Antibody Fv variants against a polymorphic toxin type 24 domain

The target was a polymorphic toxin type 24 domain-containing protein from Actinomycetes.

Target sequence: MVARGTICRWQDGPKNGTLYKTDPETGKVTNYTTYDSDGRALKHVDLEGSPHGGVETPHVVEYARNENPKTGQVFVRPSRSVRAAFPWEIP

Starting Fv, with the heavy and light chains each numbered sequentially: VH: QVQLVQSGAEVKKPGASVKVSCKASGYTFTSSYINWMRQAPGQGLEWMGWISPFFLYTTYADKFQGRVTFTLDTSISTAYMELSRLRSDDTAVYYCARFNKEPPPHREVDIWGQGTLVTVSS VL: DVVMTQSPLSLPVTLGQPASISCRSSQSLLYDDGRNILHWYLQKPGQSPQLLIYEASNRFSGVPDRFSGSGSGTDFTLKISRVEAEDVGVYYCMQTLHTRFTFGQGTKLEIK

Folding the sequences together gives this model.
Amino acid sequence: MVARGTICRWQDGPKNGTLYKTDPETGKVTNYTTYDSDGRALKHVDLEGSPHGGVETPHVVEYARNENPKTGQVFVRPSRSVRAAFPWEIP
Amino acid sequence: QVQLVQSGAEVKKPGASVKVSCKASGYTFTSSYINWMRQAPGQGLEWMGWISPFFLYTTYADKFQGRVTFTLDTSISTAYMELSRLRSDDTAVYYCARFNKEPPPHREVDIWGQGTLVTVSS
Amino acid sequence: DVVMTQSPLSLPVTLGQPASISCRSSQSLLYDDGRNILHWYLQKPGQSPQLLIYEASNRFSGVPDRFSGSGSGTDFTLKISRVEAEDVGVYYCMQTLHTRFTFGQGTKLEIK
């Protein structure tokens, strides 16, 4: 089970933008997250690090869009599956 | 005009290493990957891997993992491919080529170097 | 890795006649934006490969309009409407959708 407040906070970012994370010791970018026009996460790309779900880096976790059928509110959740990054997803 | 110019032909003995250079011009070097391919005499093209100049990320084909190293000198817009523990079946023409990522984003390898013949013989 | 299979591997053609080369991939090359990430190259004798068609159907700059590409998903075709002597060489298809790029085996076009 995923806490909604924690996921919403971690999954919010710049509208139509990208947040990069760096290794504090080397200054290299290690991962990034892209965001839609509402500032909700689209995908998270790990450029380095351990495999996830048997998929080596660079790999991608996409965020699925879900709608509450009663309210119409849209929220995002990370996909259960991890995929290899496409070549153009590596900066 | 976009150009990739490679270093000259090399003759090596088995067990040695070779380092081929690929100098880029006519585009922003850090905006695109450099691929390395090879072609043995009479054979098809074989992809060896690529390096991203911006993050220095490398991907190697499994066949070459542990024997090949890609490096860069961004100050002179030059990529290098070093292949170690050479065998006679490493005799081939080695190519560098650009995977263009300049905006608008492109998804093809568009410009190739002229090729570098590496001959491995005892 | 994505396996790229070309046919025929040898293509003798009469000057001025059409030619057609097939490329089949072991996985779909259709990206979610509708583009097919499949490219065609010509390697003329003694030269490096040169780009002809990118993303299945787009001619690269300077490529004559007698060259055309078509197909989607796993099946792709390069066509030459009227073969000229300068078209002799080996044609390769290549995919760059997946991080490990792969080529077809090549199709050698010769004038008979």

All structures and effects on binding were computational predictions, not measurements.

1. The first trial made the replacement F54W in heavy CDR-H2, where the phenylalanine rested against target P91. Introduced into this binder, F54W was predicted to be neutral for binding, and the starting design remained the current lead. The tryptophan also lay against P91, suggesting that either aromatic ring could cover the proline and that the larger one added little.

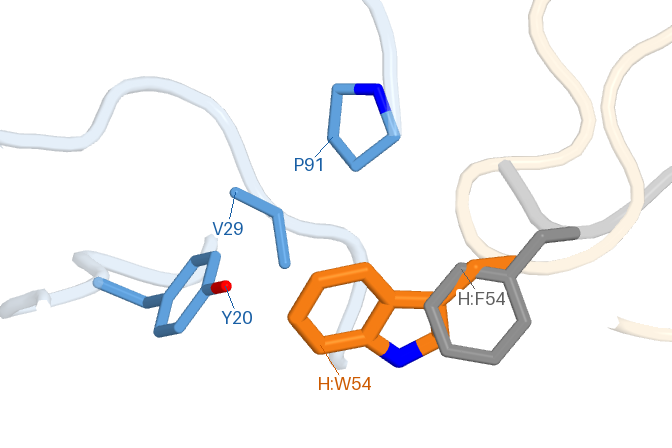
Heavy F54W, with the old side chain in gray, the new one in orange and target Y20, V29 and P91 in blue. Dashes in these pictures mark polar contacts in a single prediction; only those that persist from model to model count as bonds in the text.

2. Light H98F changed a CDR-L3 histidine that only grazed target P87. Taken on its own, it appeared binding-neutral in the model and was not kept. The phenylalanine made equally little contact, so the position was probably too peripheral for extra hydrophobicity to matter.

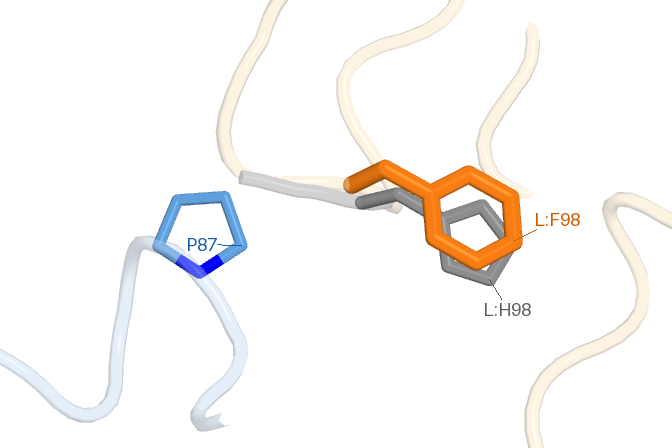
Light H98F beside target P87.

3. Light L97W replaced a CDR-L3 leucine that touched target F86 and W88. Relative to the current lead, it was predicted to benefit binding and was carried forward. The tryptophan contacted only F86, while nearby light T99 traded its hydrogen bond to the backbone of target A85 for packing against P87. The loop may have settled differently, but these contacts did not clearly explain the gain.

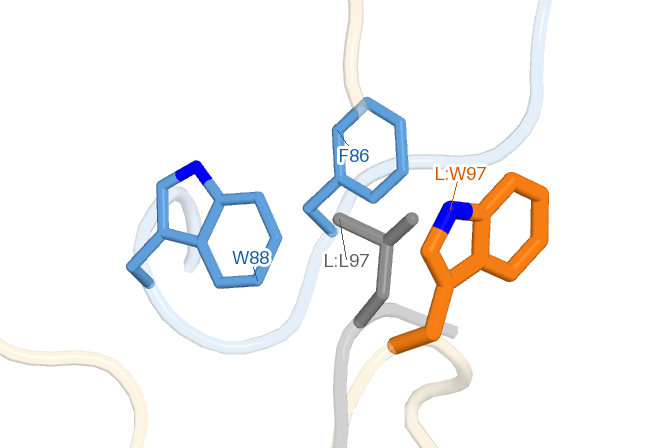
Light L97W with target F86 and W88.

4. Light W97M exchanged that tryptophan, which lay against target F86, for methionine. In this binder the replacement was computed to be a neutral change, and light W97 stayed. Methionine preserved the F86 contact. A long, flexible hydrophobic side chain could apparently serve that ring as well as an aromatic one.

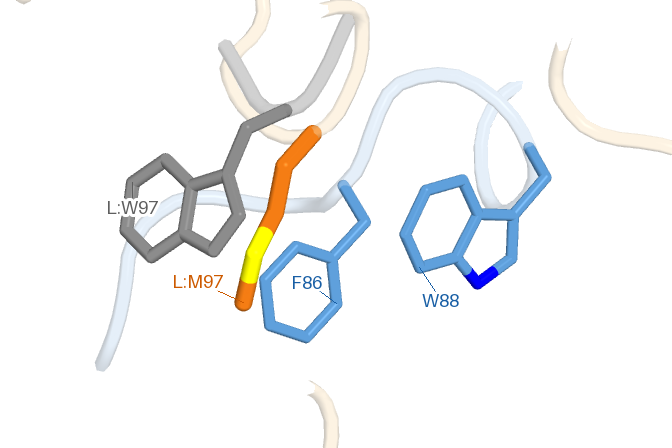
Light W97M near target F86 and W88.

5. Heavy R107W altered a CDR-H3 arginine that packed against target W88. By itself, it appeared to disfavor predicted binding and was dropped. The variant could not be placed on the target with confidence, leaving its contacts unknown. One possibility was that a broad, rigid indole could not fit where the flexible arginine had lain.

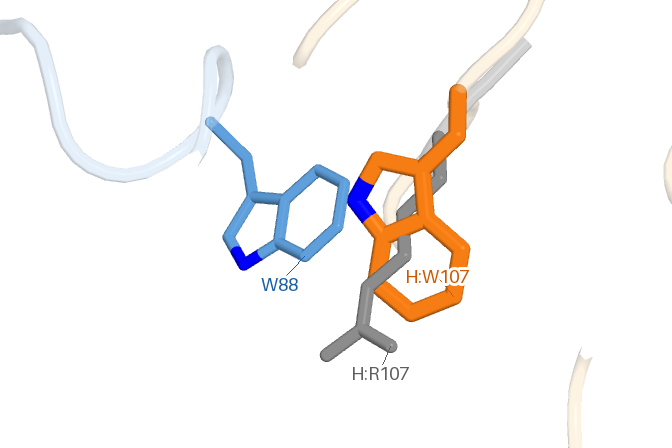
Heavy R107W and target W88.

6. Heavy Y33Q replaced a CDR-H1 tyrosine that packed against target P87 and I90 and hydrogen-bonded to the backbone of both. Compared with the current lead, it was expected to be beneficial for binding, and it joined light L97W. Glutamine kept the hydrogen bonds but gave up the ring's packing. New contacts formed between heavy W50 and target P87, heavy S52 and target I90, and heavy F55 and target Y32. The slimmer amide probably satisfied the same backbone while letting CDR-H2 approach more closely.

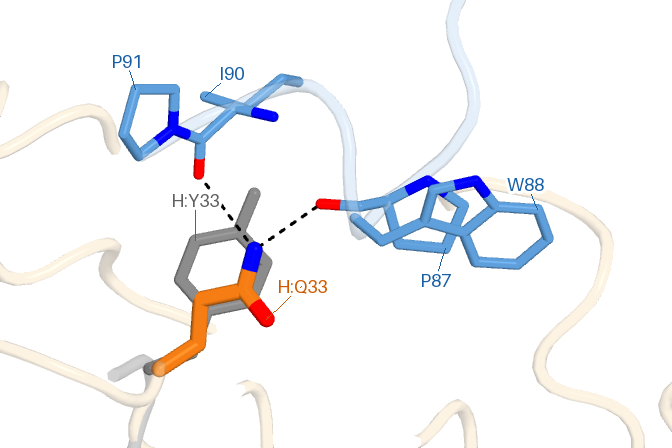
Heavy Y33Q among target P87, W88, I90 and P91.

7. Light I37P put proline in place of a CDR-L1 isoleucine that touched target W88. Introduced into this binder, it was a predicted setback for binding and was not retained. Proline still reached W88, but heavy W50 lost contact with target P87 and heavy S52 with target I90. Because proline restricts the backbone and lacks an amide hydrogen, it may have distorted the loop and shifted how the target sat across both chains.

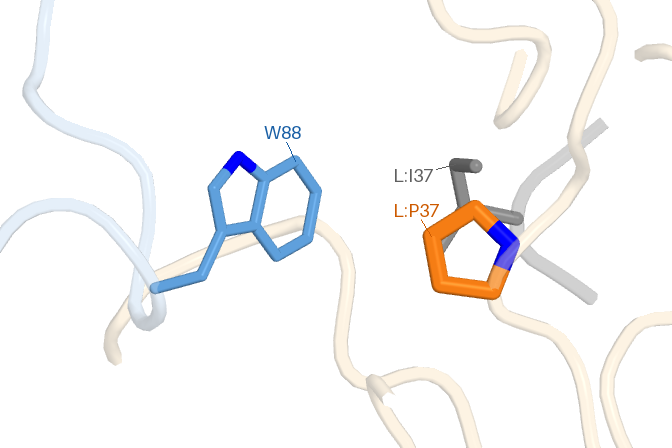
Light I37P next to target W88.

8. Heavy F99I changed a CDR-H3 phenylalanine that lay against both target P87 and W88. Taken alone, it appeared to disfavor binding strongly in the model, and the current lead stood. No reliable bound arrangement emerged. Isoleucine is hydrophobic too, so the likely problem was shape: a shorter, branched side chain could not supply a flat face for the proline and tryptophan rings.

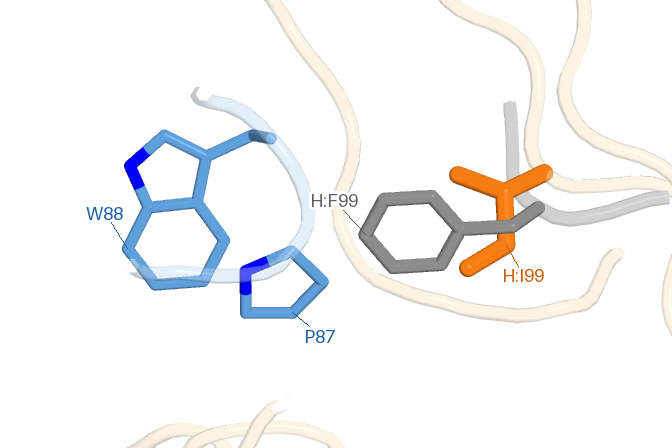
Heavy F99I laid onto the earlier design's pose, with target P87 and W88.

9. Heavy F99W enlarged the same ring that contacted target P87 and W88. Relative to the current lead, it was predicted to be neutral for binding, so phenylalanine stayed. Tryptophan held both contacts, although heavy Q33 lost its hydrogen bonds to the backbone of target P87 and I90. Together with the previous trial, this suggested a preference for an aromatic residue, with any benefit of extra surface perhaps offset by the lost bonds.

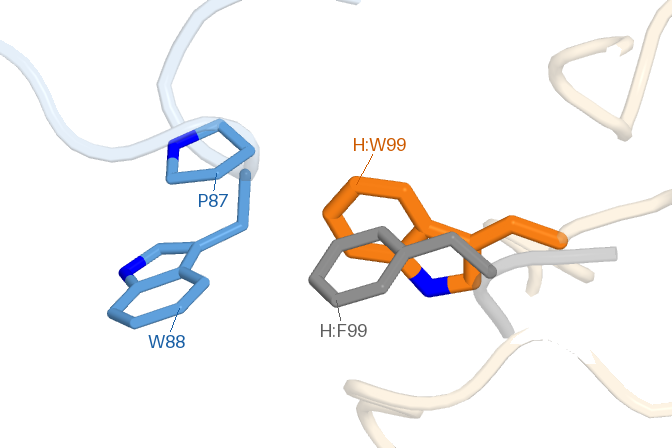
Heavy F99W beside target P87 and W88.

10. Heavy Q33E/R107L changed both the glutamine that bonded to the backbone of target P87 and I90 and the arginine that rested on target W88. Introduced together, the replacements were a large setback for predicted binding, and the pair was discarded. The modelled complex was too uncertain to read contacts from. Glutamate cannot normally donate hydrogen bonds to backbone carbonyls as glutamine does, which offered a plausible cause, but this trial could not separate the two replacements.

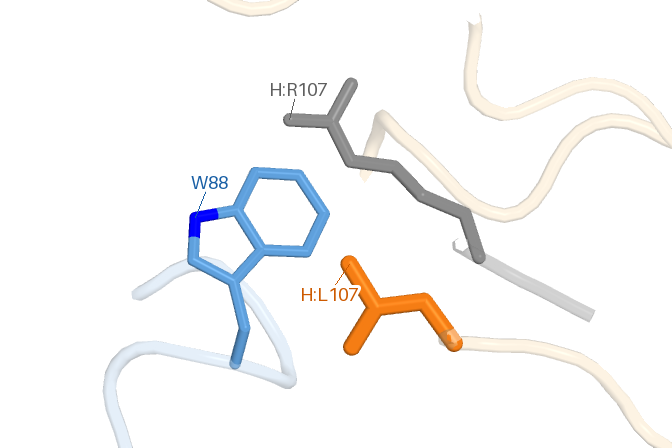
Heavy R107L, one of the paired replacements, with target W88.

11. Light T96L replaced a CDR-L3 threonine that only brushed target P87 and W88. On its own, it appeared neutral for computed binding and was left out. Leucine packed against both residues, and light H98 gained a contact with target A84. However, heavy K101 lost its hydrogen bond to the backbone of target I90, and light T99 came away from target P87. The gains and losses may have cancelled.

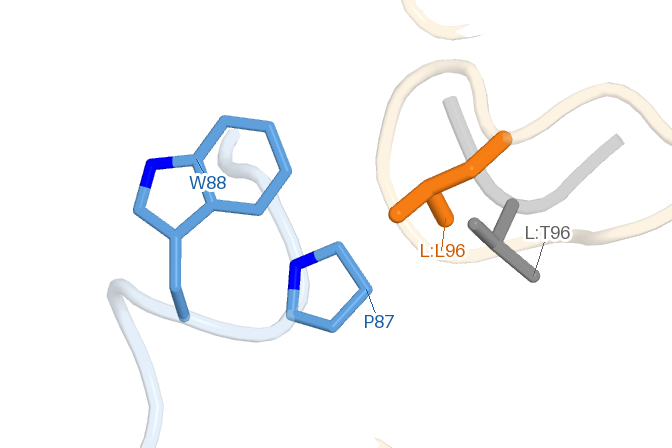
Light T96L near target P87 and W88.

12. Heavy Q33M swapped the glutamine bonded to the backbone of target P87 and I90 for a nonpolar residue of similar length. Against the current lead, it was predicted to be detrimental to binding, and glutamine was kept. Methionine formed neither hydrogen bond and scarcely reached P87. The contacts that heavy W50, S52 and F55 had gained in trial 6 also disappeared. Being slimmer than tyrosine was evidently not enough, and the amide's hydrogen bonding seemed to matter as well.

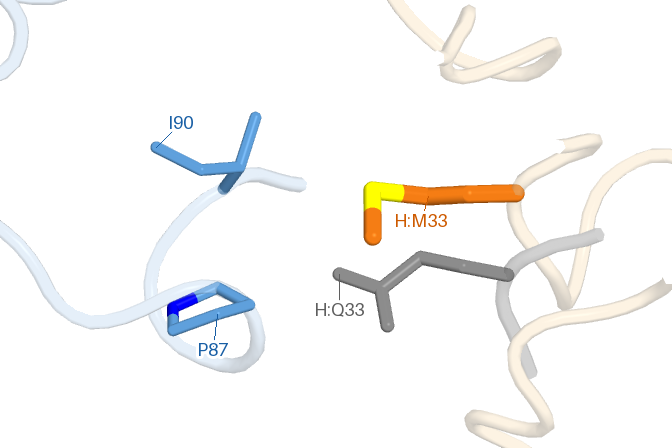
Heavy Q33M with target P87 and I90.

13. Heavy S52M lengthened a CDR-H2 serine that touched target I90 and hydrogen-bonded to the backbone of target P91. Taken by itself, it appeared to weaken predicted binding greatly and was rejected. Methionine packed against P91 without the hydrogen bond. Heavy Q33 lost its bond to target I90, while heavy W50 and F54 lost their contacts with target P87 and P91, respectively. The longer side chain probably crowded the end of the target chain out of a space suited to a small hydroxyl.

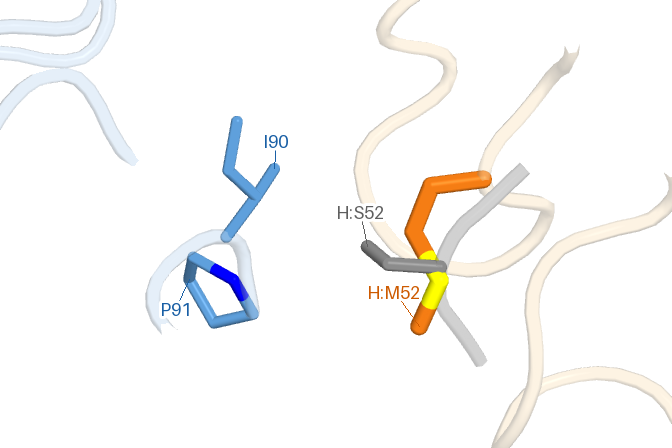
Heavy S52M beside target I90 and P91.

14. Heavy Y57Q replaced a CDR-H2 tyrosine that spanned target L47, P58 and I90. Relative to the current lead, it was expected to harm binding, so tyrosine remained. Glutamine reached L47 and I90 but not P58, and the heavy W50, S52 and F55 contacts from trial 6 were again lost. Unlike heavy position 33, this site engaged only nonpolar side chains, which likely suited a broad ring better than an amide.

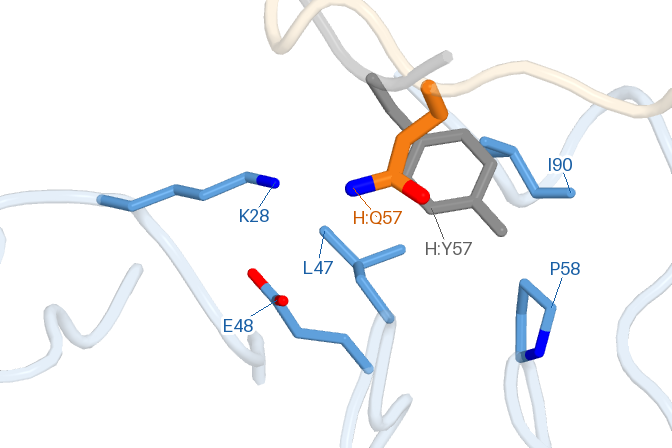
Heavy Y57Q among target K28, L47, E48, P58 and I90.

15. Heavy R107L/light W97M changed the arginine lying against target W88 and the tryptophan lying against target F86. Introduced into this binder, the pair was a predicted improvement for binding, and both entered the current lead. Leucine kept the W88 contact and methionine the F86 contact, while light T99 regained its hydrogen bond to the backbone of target A85 and left P87. Light W97M had been neutral in trial 4, hinting that a compact, uncharged leucine beside W88 helped, although heavy R107L was never tested alone. The result also made heavy Q33E the likelier source of trouble in trial 10.

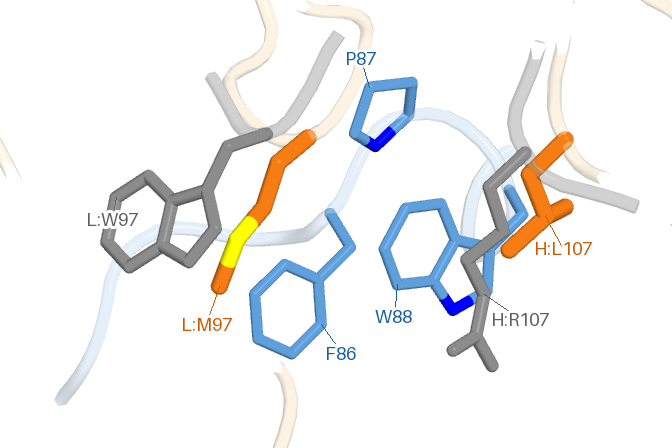
Heavy R107L/light W97M with target F86, P87 and W88.

16. Light T99I replaced the CDR-L3 threonine that hydrogen-bonded to the backbone of target A85. Taken on its own, it appeared to favor binding in the model and was adopted. Isoleucine gave up the bond and packed against target P58, A85 and P87, while heavy F55 lost a contact with target L47. Covering this nonpolar patch was probably worth more than the hydroxyl's hydrogen bond.

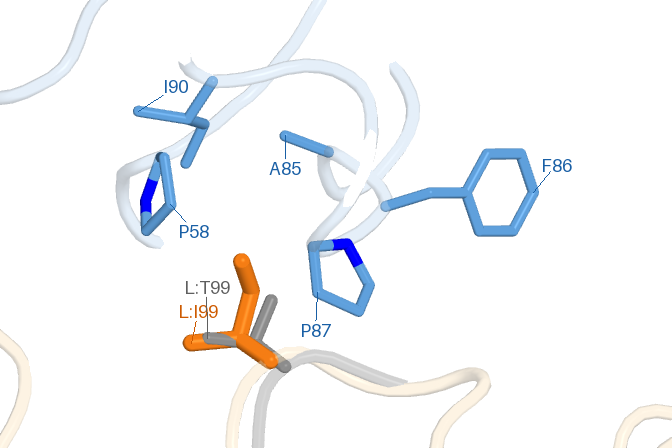
Light T99I among target P58, A85, F86, P87 and I90.

The best design overall came from trial 16 and carried heavy Y33Q/R107L and light L97M/T99I. Its predicted binding was far better than that of the starting design, and its interface was modelled with moderate confidence.

Final Fv: VH: QVQLVQSGAEVKKPGASVKVSCKASGYTFTSSQINWMRQAPGQGLEWMGWISPFFLYTTYADKFQGRVTFTLDTSISTAYMELSRLRSDDTAVYYCARFNKEPPPHLEVDIWGQGTLVTVSS VL: DVVMTQSPLSLPVTLGQPASISCRSSQSLLYDDGRNILHWYLQKPGQSPQLLIYEASNRFSGVPDRFSGSGSGTDFTLKISRVEAEDVGVYYCMQTMHIRFTFGQGTKLEIK

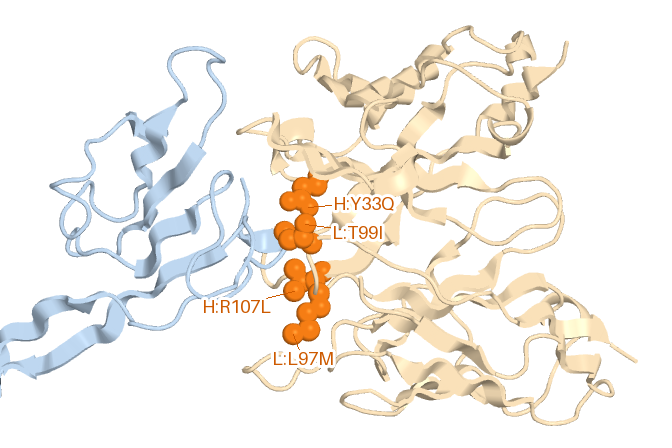
The whole final complex, with the target in pale blue, the binder in pale orange and the side chains that differ from the start as orange spheres.

The predictions favored a binder that enclosed the target's C-terminal stretch, A85 to P91, covering its nonpolar side chains and hydrogen-bonding to its backbone. The bonds came mainly from an amide at heavy 33, a small hydroxyl at heavy 52 and heavy K101. An aromatic ring was preferred at heavy 99, against target P87 and W88, and at heavy 57, against target L47 and I90. Heavy W50, F54 and F55 and light Y31, I37 and F101 supplied further packing, though most of these were never varied.

Around that core, the predictions favored isoleucine at light 99, methionine or tryptophan at light 97 against target F86 and, less certainly, leucine at heavy 107 against target W88. They argued against bulk at heavy 52, loss of the ring at heavy 57 or 99, methionine and probably glutamate at heavy 33, tryptophan at heavy 107 and proline at light 37. Larger side chains at heavy 54 and 99 or light 96 and 98 brought no predicted gain.